The target is an RNA-binding protein from bacteria; the sequence shown may be a single domain of it. The binder is a nanobody, a single antibody domain that reaches its target mainly through three loops, CDR1, CDR2 and CDR3. Both chains are numbered sequentially from their first residue, so the nanobody numbers do not follow an antibody scheme.

Target sequence: MRDVPIDGEMIRLGQFLKLADLIDTGGEAKWRIGAGEVRVNGEVEDRRGRQLFPGDVVSLGDAAARVA

Starting nanobody: QVQLVESGGGLVQAGGTLKLSCAASGSISSIVAMAWYRQAPGKQRELVASINFFGNINYADSVKGRFTISKDNAENTLYLRMNSLKPEDTAVYYCKALVFERGDFYDYWGQGTQVTVSS

Structure prediction before any mutation:
């Protein structure tokens, strides 16, 4: 599982999906999250603005990344 | 293989306090997050609080300010301190560990511990 560094103490879920190369565009984030395909720490997350902190694990299908 | 054993549940009056423990054993170095869930009769299991590998914590809105999650890494034990308990907090409380092992995620659950809050 890849550790993906962020610039600050927090990143929003939609931004992290793009930063971690789990999606190609920000528009993709909205429909993937809305479809229930994205999990944070094993829980389905339906908010693109969900705040993520270092140590949080985001998964989409078989791919995953940890905020670092 | 992670084993989780909860304890500390019981009967308490509204306004009271309980402290739940979850002892983790086995392949604990592969745990990437731990959490407390609860399930009331006739309801779906819901997340109460979680703590990730770096110690960052998330709470359900319904318990913010009343419940505190913590972890003792030396004893590999997860805690939930529950203050200002309400009858609505009555549920079986489960410990969960999210494990990343051999390229996959696995959930491990404890057996649960009953919390009953009387009015």
């Amino acid at each position: 599982m890849r550790d993906v560094p962020i610039d600050g103490e927090m990143i929003r879920l939609g931004q992290f999906l793009k930063l971690a190369d789990l999606i190609d565009t920000g528009g993709e984030a909205k429909w993937r999250i809305g479809a229930g395909e994205v999990r944070v720490n094993g829980e389905v997350e339906d908010r693109r603005g969900r705040q993520l902190f270092p140590g949080d694990v985001v998964s989409l299908g078989d791919a995953a990344a940890r905020v670092a | 293989q992670v084993q989780l054993v909860e304890s500390g549940g019981g009967l308490v009056q509204a306004g009271g306090t309980l402290k739940l423990s979850c002892a983790a054993s086995g392949s604990i170095s592969s745990i990437v997050a731990m959490a407390w869930y609860r399930q009331a009769p006739g309801k779906q299991r819901e997340l109460v609080a979680s703590i990730n590998f770096f110690g960052n914590i998330n709470y359900a809105d319904s318990v913010k300010g009343r419940f505190t999650i913590s972890k003792d890494n030396a004893e590999n034990t997860l805690y939930l301190r529950m203050n200002s308990l309400k009858p609505e907090d009555t549920a079986v409380y489960y410990c969960k560990a999210l494990v990343f092992e051999r390229g996959d995620f696995y959930d491990y659950w404890g057996q649960g511990t009953q919390v009953t809050v009387s009015s």

The site on the target combines strand residues (Gly55, Asp56, Val57, Ser59, Ala64 and Arg66) with loop residues (Met1, Asn41, Gly42, Glu43, Arg50, Phe53, Pro54 and Asp62). It offers a greasy surface around Met1, Val57 and Ala64, a turn at Phe53, Pro54 and Gly55, and charged groups close by, among them Glu43, Asp56 and Arg66.

In the starting model, all three loops take part. From CDR1, binder Val32 packs against target Val57 and binder Ala33 against target Asn41. From CDR2, binder Asn52 hydrogen-bonds to the backbone of target Pro54 and to target Asp56, and packs on Gly55. Its neighbour Phe54 covers target Pro54 and Gly55, while binder Asn56 packs on target Phe53 and hydrogen-bonds to the backbone of Pro54. From CDR3, binder Leu98 rests on target Asn41 and Gly42, Phe100 on Met1, and Phe105 on Met1, Val57, Ser59 and Ala64. Framework residue Tyr37 hydrogen-bonds to and packs on target Glu43.

The structures and the outcomes below are all computed; no binding has been measured. Each candidate is compared with the incumbent, the best design up to that point.

### Candidate 1: F53W and K96H

The first change enlarges an aromatic residue in CDR2; the second replaces a lysine in CDR3 with histidine. In the incumbent, binder Phe53 only grazes target Gly55 and Arg66, and binder Lys96 sits loosely near target Asn41, Gly42 and Glu43.

The pair is predicted to be strongly deleterious, and the incumbent stays. The model no longer settles on a trustworthy placement, so there are no new contacts to read. The old contacts are too slight to explain so large a loss, and the two changes cannot be told apart.

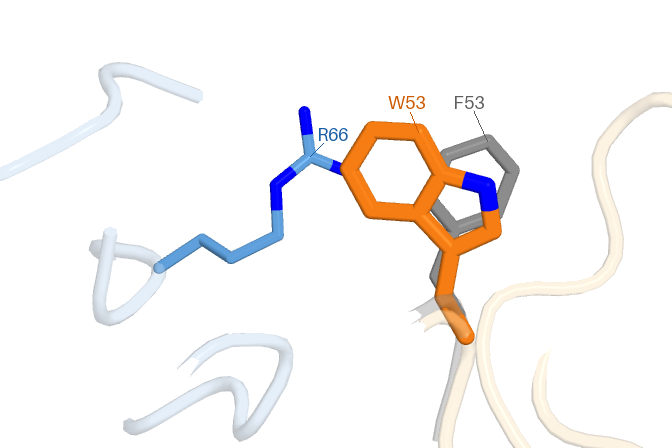
Close-up of F53W, with the old side chain in gray, the new one in orange and target Arg66 in blue. Only one of the repeated predictions is pictured each time, with dashes for its possible hydrogen bonds; only those that persist from model to model count as bonds in the text.

### Candidate 2: S30G

This change, in CDR1, removes a small polar side chain. Binder Ser30 has no lasting contact with the target.

The candidate is predicted to be neutral, and the incumbent is kept. Gly30 does not touch the target either. Elsewhere, framework residue Leu47 now packs on target Glu43, with no visible benefit in the ranking. The likely reason for the flat result is simply that position 30 lies outside the contact surface.

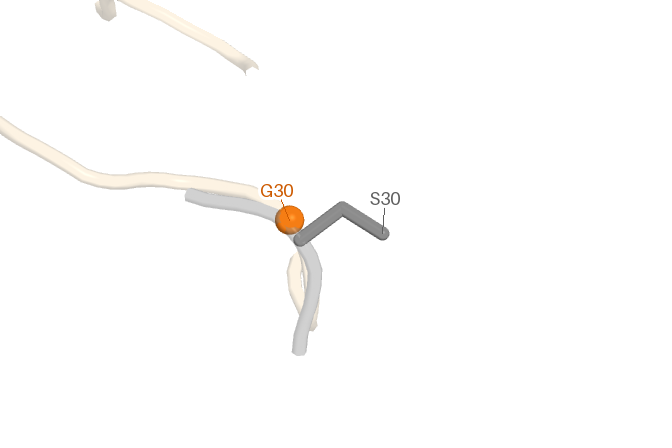
Close-up of S30G, where no target residue is close enough to be drawn.

### Candidate 3: F100S

Here a large aromatic side chain in CDR3 becomes a small polar one. Binder Phe100 packs on target Met1, at the greasy part of the site.

Predicted affinity falls steeply, and the incumbent remains. The modelled complex loses its definite arrangement, so nothing reliable can be said about where Ser100 goes. A plausible reason is that serine is too small and too polar to replace an aromatic ring against methionine.

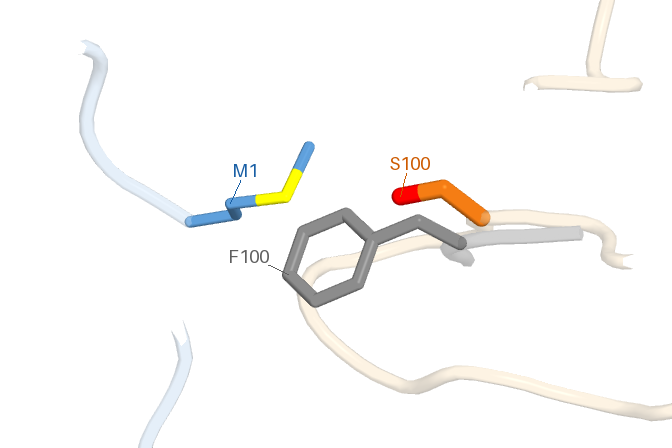
Close-up of F100S beside target Met1.

### Candidate 4: F54L and F100W

In CDR2, a phenylalanine becomes the smaller, non-aromatic leucine; in CDR3, a phenylalanine becomes the larger tryptophan. Binder Phe54 covers target Pro54 and Gly55, and binder Phe100 packs on target Met1.

The candidate comes out ahead in the prediction and becomes the incumbent, so both changes are carried forward. Leu54 keeps the contacts with target Pro54 and Gly55, while Trp100 holds Met1 and adds Ala64. Around them, binder Leu47 packs on target Glu43, and binder Phe53 now packs properly on Gly55 and Arg66. The wider reach of tryptophan over a greasy surface may contribute, but the pair does not show how the gain is shared.

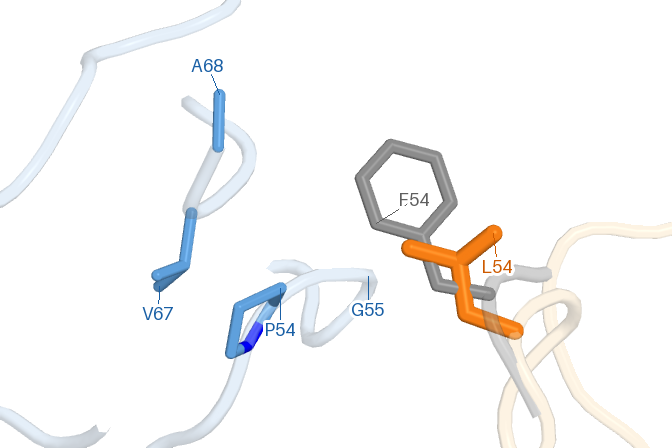
Close-up of F54L, with target Pro54, Gly55, Val67 and Ala68 drawn.

### Candidate 5: W100I

This candidate keeps position 100 hydrophobic but replaces the aromatic tryptophan with a smaller, branched isoleucine. In the incumbent, Trp100 packs on target Met1 and Ala64.

The change is expected to hurt badly, and the incumbent stands. The prediction yields no dependable pose for Ile100. Since isoleucine is itself greasy, hydrophobic character alone does not seem to be enough here; the size or aromatic surface of the side chain probably matters too.

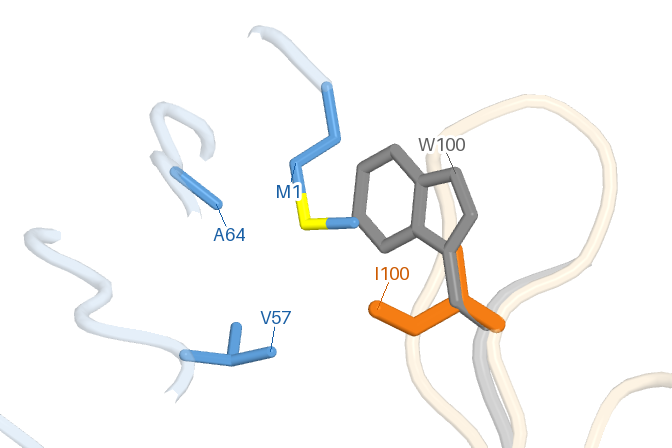
Close-up of W100I, with target Met1, Val57 and Ala64 drawn.

### Candidate 6: V32P and F53L

One change puts a proline in CDR1; the other trims an aromatic residue in CDR2 to leucine. Binder Val32 packs on target Val57, and binder Phe53 on target Gly55 and Arg66.

The candidate ranks worse than the incumbent, which is retained. Pro32 still packs on target Val57, whereas Leu53 is left with only a light touch on Arg66. Proline also restricts the backbone, which could disturb the loop, but the contacts do not show this, and the two changes are not separated.

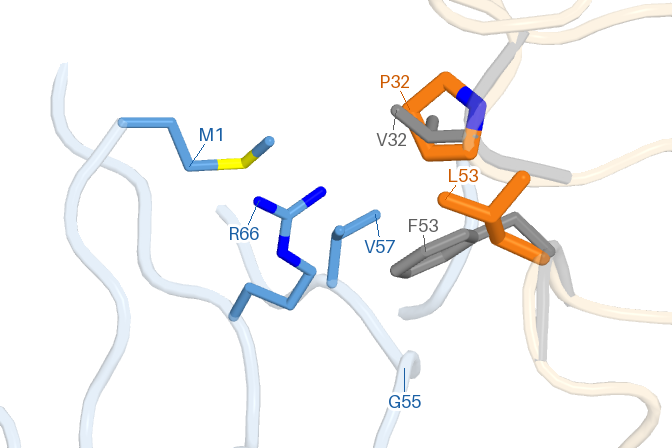
Close-up of V32P and F53L, with target Met1, Gly55, Val57 and Arg66 drawn.

### Candidate 7: F53A

Position 53 is now changed alone, from a large aromatic side chain to a single methyl group. Binder Phe53 packs on target Gly55 and Arg66 in the incumbent.

Predicted affinity rises, and F53A joins F54L and F100W in the new incumbent. Ala53 makes no lasting contact with the target, so the gain arrives despite lost packing. One inference is that a bulky greasy group is poorly suited to a spot beside charged Arg66, and that little is lost by removing it.

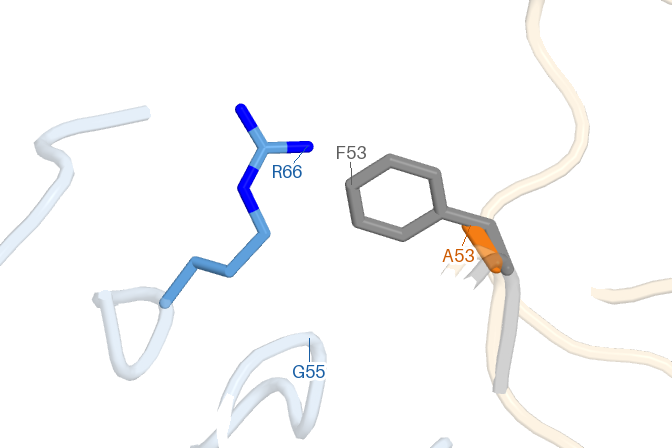
Close-up of F53A, with target Gly55 and Arg66 drawn.

### Candidate 8: K96Y

In CDR3, a flexible, positively charged lysine gives way to an aromatic residue with a hydroxyl group. Binder Lys96 brushes target Asn41, Gly42 and Glu43 without settling on any of them.

The change is predicted to be neutral, so the incumbent does not move. Tyr96 hydrogen-bonds to target Arg39 and packs on Gly42, and binder Asp107 forms a salt bridge with the same arginine. Meanwhile, binder Trp100 loses its packing on target Ala64. Gains at the edge of the site may be offset by that loss in the greasy part.

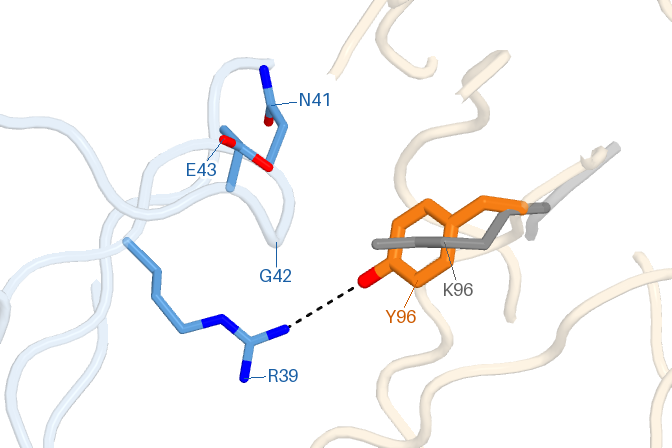
Close-up of K96Y, with target Arg39, Asn41, Gly42 and Glu43 drawn.

### Candidate 9: N56V

This CDR2 change swaps a polar amide for a greasy side chain of modest size. In the incumbent, binder Asn56 packs on target Phe53.

The candidate ranks level with the incumbent, which is kept. Val56 has only a faint contact with target Pro54, and binder Tyr37 no longer packs on target Glu43. Because these losses cost nothing noticeable, the side chain at position 56 probably contributes little in this setting.

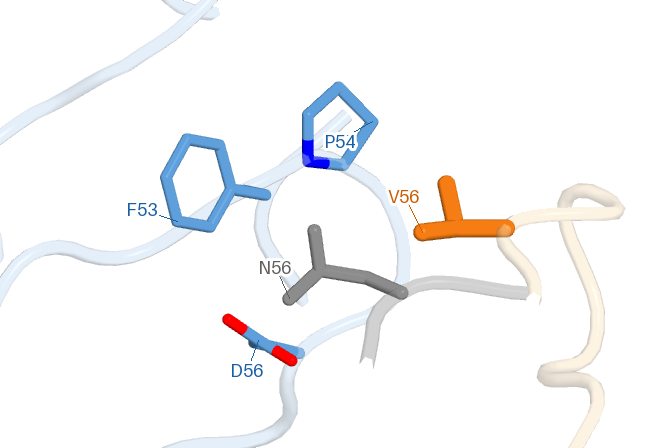
Close-up of N56V, with target Phe53, Pro54 and Asp56 drawn.

### Candidate 10: V32G and L54W

The CDR1 change strips away a side chain, while the CDR2 change installs a much larger one. Binder Val32 packs on target Val57, and binder Leu54 on target Pro54 and Gly55.

The pair falls far behind in the prediction, leaving the incumbent in place. No reliable arrangement emerges for either new residue. Glycine cannot supply valine's greasy contact, and tryptophan may be too bulky for the place leucine fills, but either change could be responsible.

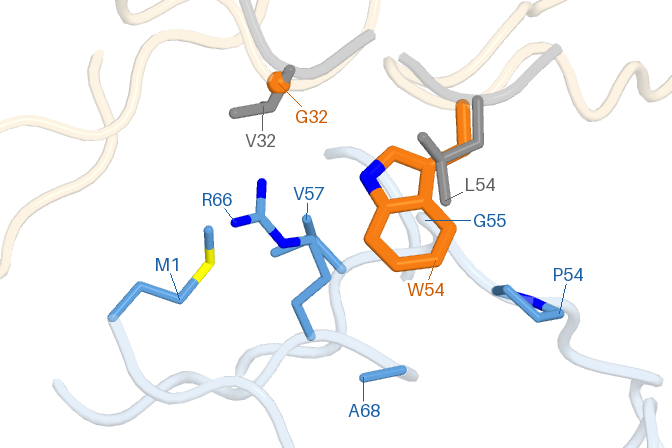
Close-up of L54W and V32G, with target Met1, Pro54, Gly55, Val57, Arg66 and Ala68 drawn.

### Candidate 11: L98F and F105M

Both changes lie in CDR3: leucine to a larger aromatic, and phenylalanine to flexible methionine. Binder Leu98 packs on target Asn41 and Gly42; binder Phe105 packs on target Met1, Val57 and Ala64.

The candidate is predicted to be deleterious, and the incumbent holds. Phe98 keeps its old partners and adds target Val57, and binder Lys96 hydrogen-bonds to the backbone of target Gly42. Met105, however, packs only on Ser59. Its lost greasy contacts may outweigh the gains, although the pair leaves the blame unassigned.

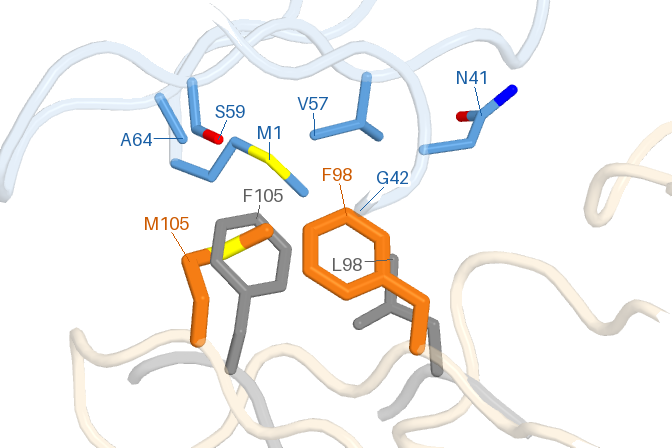
Close-up of F105M and L98F, with target Met1, Asn41, Gly42, Val57, Ser59 and Ala64 drawn.

### Candidate 12: A33K and N52E

In CDR1, a tiny side chain becomes a long, positively charged one; in CDR2, a neutral amide becomes a negatively charged acid. Binder Ala33 packs on target Asn41. Binder Asn52 hydrogen-bonds to the backbone of target Pro54 and to Asp56, and packs on Gly55.

Predicted affinity drops sharply, and the incumbent is unchanged. The model gives no confident placement for the altered interface. A negative charge near target Asp56 should be unfavorable, and lysine is far bulkier than alanine, but the separate effects remain unknown.

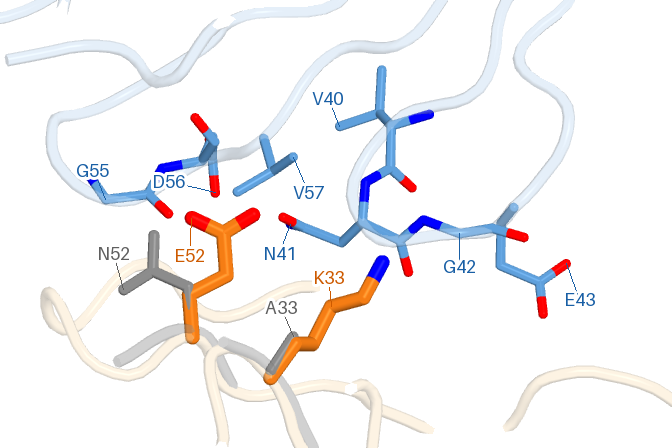
N52E and A33K laid onto the earlier design's pose, with target Val40, Asn41, Gly42, Glu43, Gly55, Asp56 and Val57 drawn.

### Candidate 13: N52H and L98Q

Asn52 is exchanged for a ring-bearing histidine, and Leu98 for a polar glutamine. The old Asn52 holds its hydrogen bonds to the Pro54 backbone and Asp56 of the target, with packing on Gly55; the old Leu98 packs on target Asn41 and Gly42.

This candidate ranks far worse, so the incumbent survives. Again the predicted complex is too uncertain to supply new contacts. Histidine differs from asparagine in size and shape and may not reproduce its bonds, while glutamine gives up greasy character at 98; the pair cannot say which matters more.

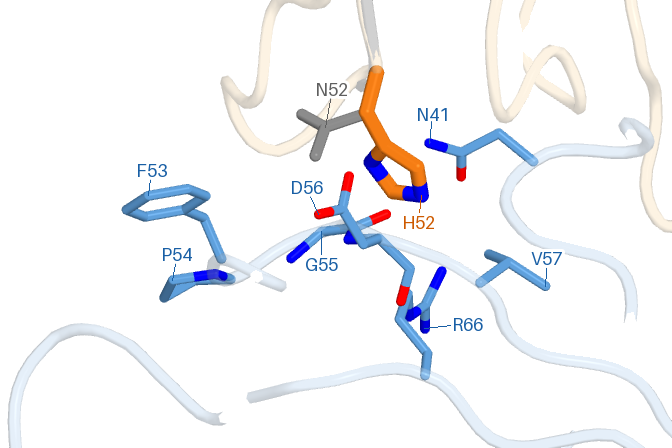
N52H laid onto the earlier design's pose, with target Asn41, Phe53, Pro54, Gly55, Asp56, Val57 and Arg66 drawn.

### Candidate 14: N52A

Position 52 is now tested by itself, with the amide cut back to a methyl group. The contacts at stake are the same: hydrogen bonds to the backbone of target Pro54 and to Asp56, and packing on Gly55.

The change is predicted to be highly deleterious, and the incumbent stays. Ala52 merely skims target Asn41, Gly55 and Asp56. Binder Asn56 now hydrogen-bonds to and packs on Asp56, but this does not make up the loss. The simplest inference is that alanine's side chain cannot hydrogen-bond, so both of asparagine's polar links disappear.

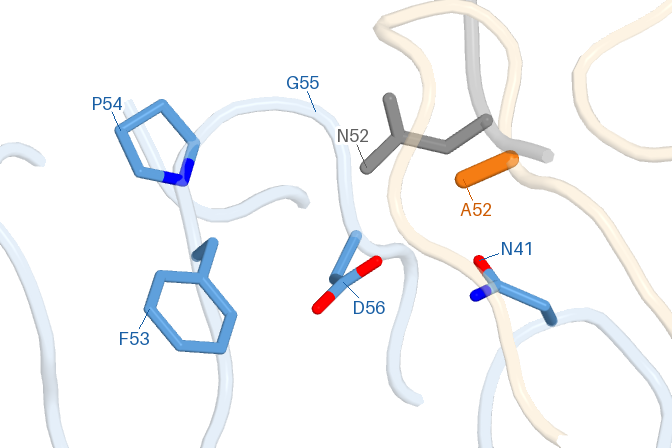
Close-up of N52A, with target Asn41, Phe53, Pro54, Gly55 and Asp56 drawn.

### Candidate 15: N52T

Threonine is also polar, but it carries a hydroxyl in place of the amide and has a different shape. It replaces the same Asn52, with its bonds to the target's Pro54 backbone and Asp56 and its packing on Gly55.

The candidate trails the incumbent by a wide margin and is not adopted. Thr52 has only weak contacts with target Asn41, Gly55 and Asp56. Binder Asn56 gains a hydrogen bond to Asp56, yet binder Val32 loses target Val57, Ala33 loses Asn41, and Leu54 loses Pro54. Being able to hydrogen-bond is evidently not sufficient in the model; the amide's size and shape probably matter as well.

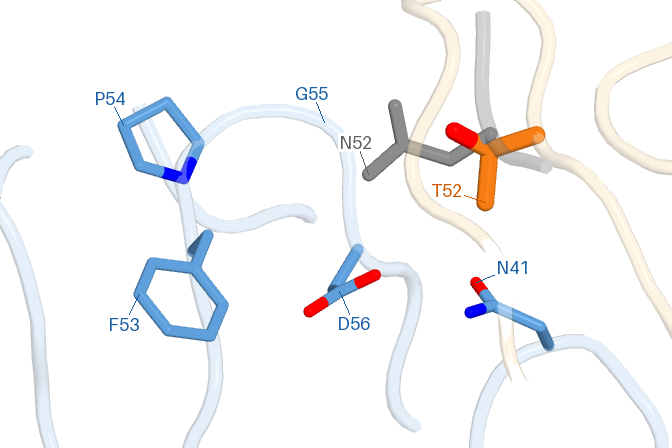
Close-up of N52T, with target Asn41, Phe53, Pro54, Gly55 and Asp56 drawn.

### Candidate 16: W100L

Leucine is another greasy but non-aromatic choice for position 100. Trp100 in the incumbent packs on target Met1 and Ala64.

The change is expected to hurt severely, and Trp100 is retained. Leu100 keeps only a marginal contact with target Met1 and none with Ala64. The likely reason is size: leucine offers less surface than tryptophan to cover this part of the target.

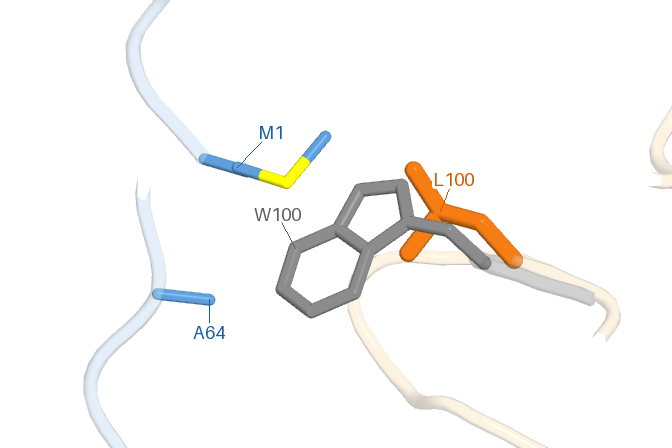
Close-up of W100L, with target Met1 and Ala64 drawn.

### Candidate 17: N52D

Aspartate is close to asparagine in size but negatively charged. Asn52 still makes its two hydrogen bonds, to the backbone of target Pro54 and to Asp56, and packs on Gly55.

Predicted affinity falls heavily, and the incumbent keeps its asparagine. No credible pose is found for Asp52. Since the size hardly changes, charge is the natural suspect: an acid here would face the like charge of target Asp56.

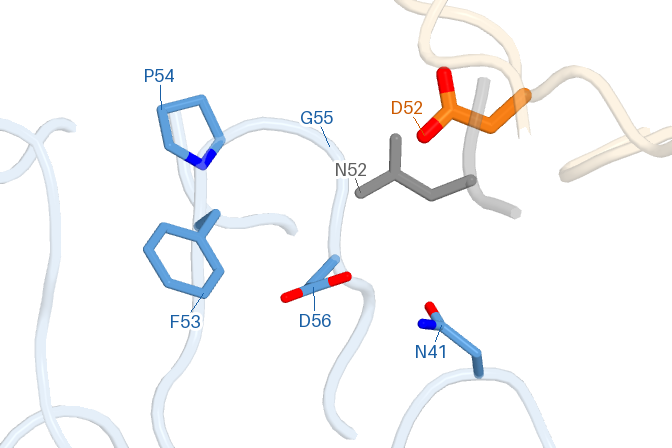
Close-up of N52D, with target Asn41, Phe53, Pro54, Gly55 and Asp56 drawn.

### Candidate 18: F105L

In CDR3, an aromatic side chain becomes a smaller aliphatic one. Binder Phe105 packs on target Met1, Val57 and Ala64.

The change is predicted to be beneficial, and F105L is carried forward. Leu105 packs on target Val57 alone. Binder Tyr37 no longer packs on target Glu43, and binder Trp100 lets go of Ala64. Leucine does preserve a greasy contact with Val57, but the contacts, which are fewer overall, do not explain the improvement.

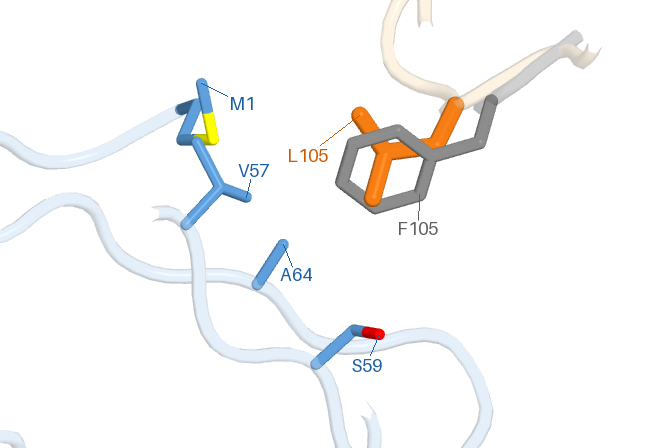
Close-up of F105L, with target Met1, Val57, Ser59 and Ala64 drawn.

### The final design

The last incumbent is the best design overall. It carries F53A, F54L, F100W and F105L, and is predicted to bind far better than the starting nanobody, with a confidently modelled interface.

Final nanobody: QVQLVESGGGLVQAGGTLKLSCAASGSISSIVAMAWYRQAPGKQRELVASINALGNINYADSVKGRFTISKDNAENTLYLRMNSLKPEDTAVYYCKALVWERGDLYDYWGQGTQVTVSS

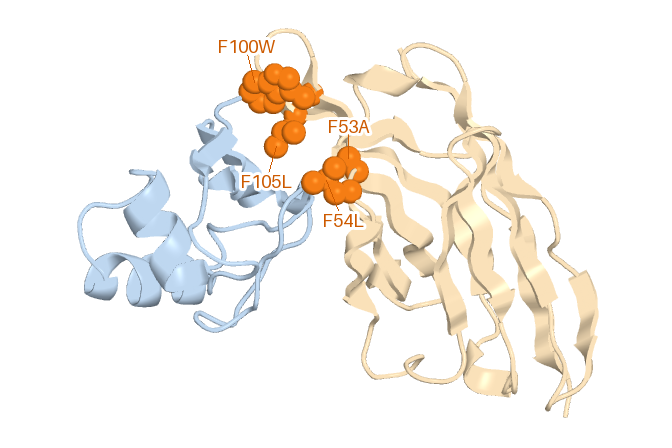
The whole final complex, with the target in pale blue, the binder in pale orange and the side chains that differ from the start as orange spheres.

### What this target wants from a binder

The clearest requirement is asparagine at binder position 52. In the final model, it hydrogen-bonds to the backbone of target Pro54 and to Asp56, and packs on Gly55. Alanine, threonine and aspartate each fail badly in the predictions when tried alone, and the candidates containing glutamate or histidine do no better. The predictions favor a neutral amide of this size, and advise against an acid near Asp56.

Position 100 calls for a large aromatic side chain against target Met1. Serine, isoleucine and leucine all rank far worse than the aromatic residue they replace. Tryptophan is the choice in the final design, but its advantage over phenylalanine was only seen together with F54L.

Position 105 favors leucine, which packs on target Val57, over phenylalanine, though the reason is unclear. Methionine appears only in a losing pair. At position 54, leucine covers target Pro54 and Gly55 and belongs to a winning pair, while tryptophan belongs to a losing one; a medium-sized greasy residue is a reasonable but unproven preference.

At position 53, small is better: alanine improves on phenylalanine, and neither candidate with tryptophan or leucine there succeeds, although both carry a second change. Contact made by a bulky group beside target Arg66 is not worth pursuing for its own sake.

Val32, Ala33 and Leu98 support the interface through target Val57, Asn41 and Gly42. They were changed only in pairs, so keeping them is the cautious course. Positions 30, 56 and 96 tolerate the single changes tried and offer room for adjustment, but little expected gain.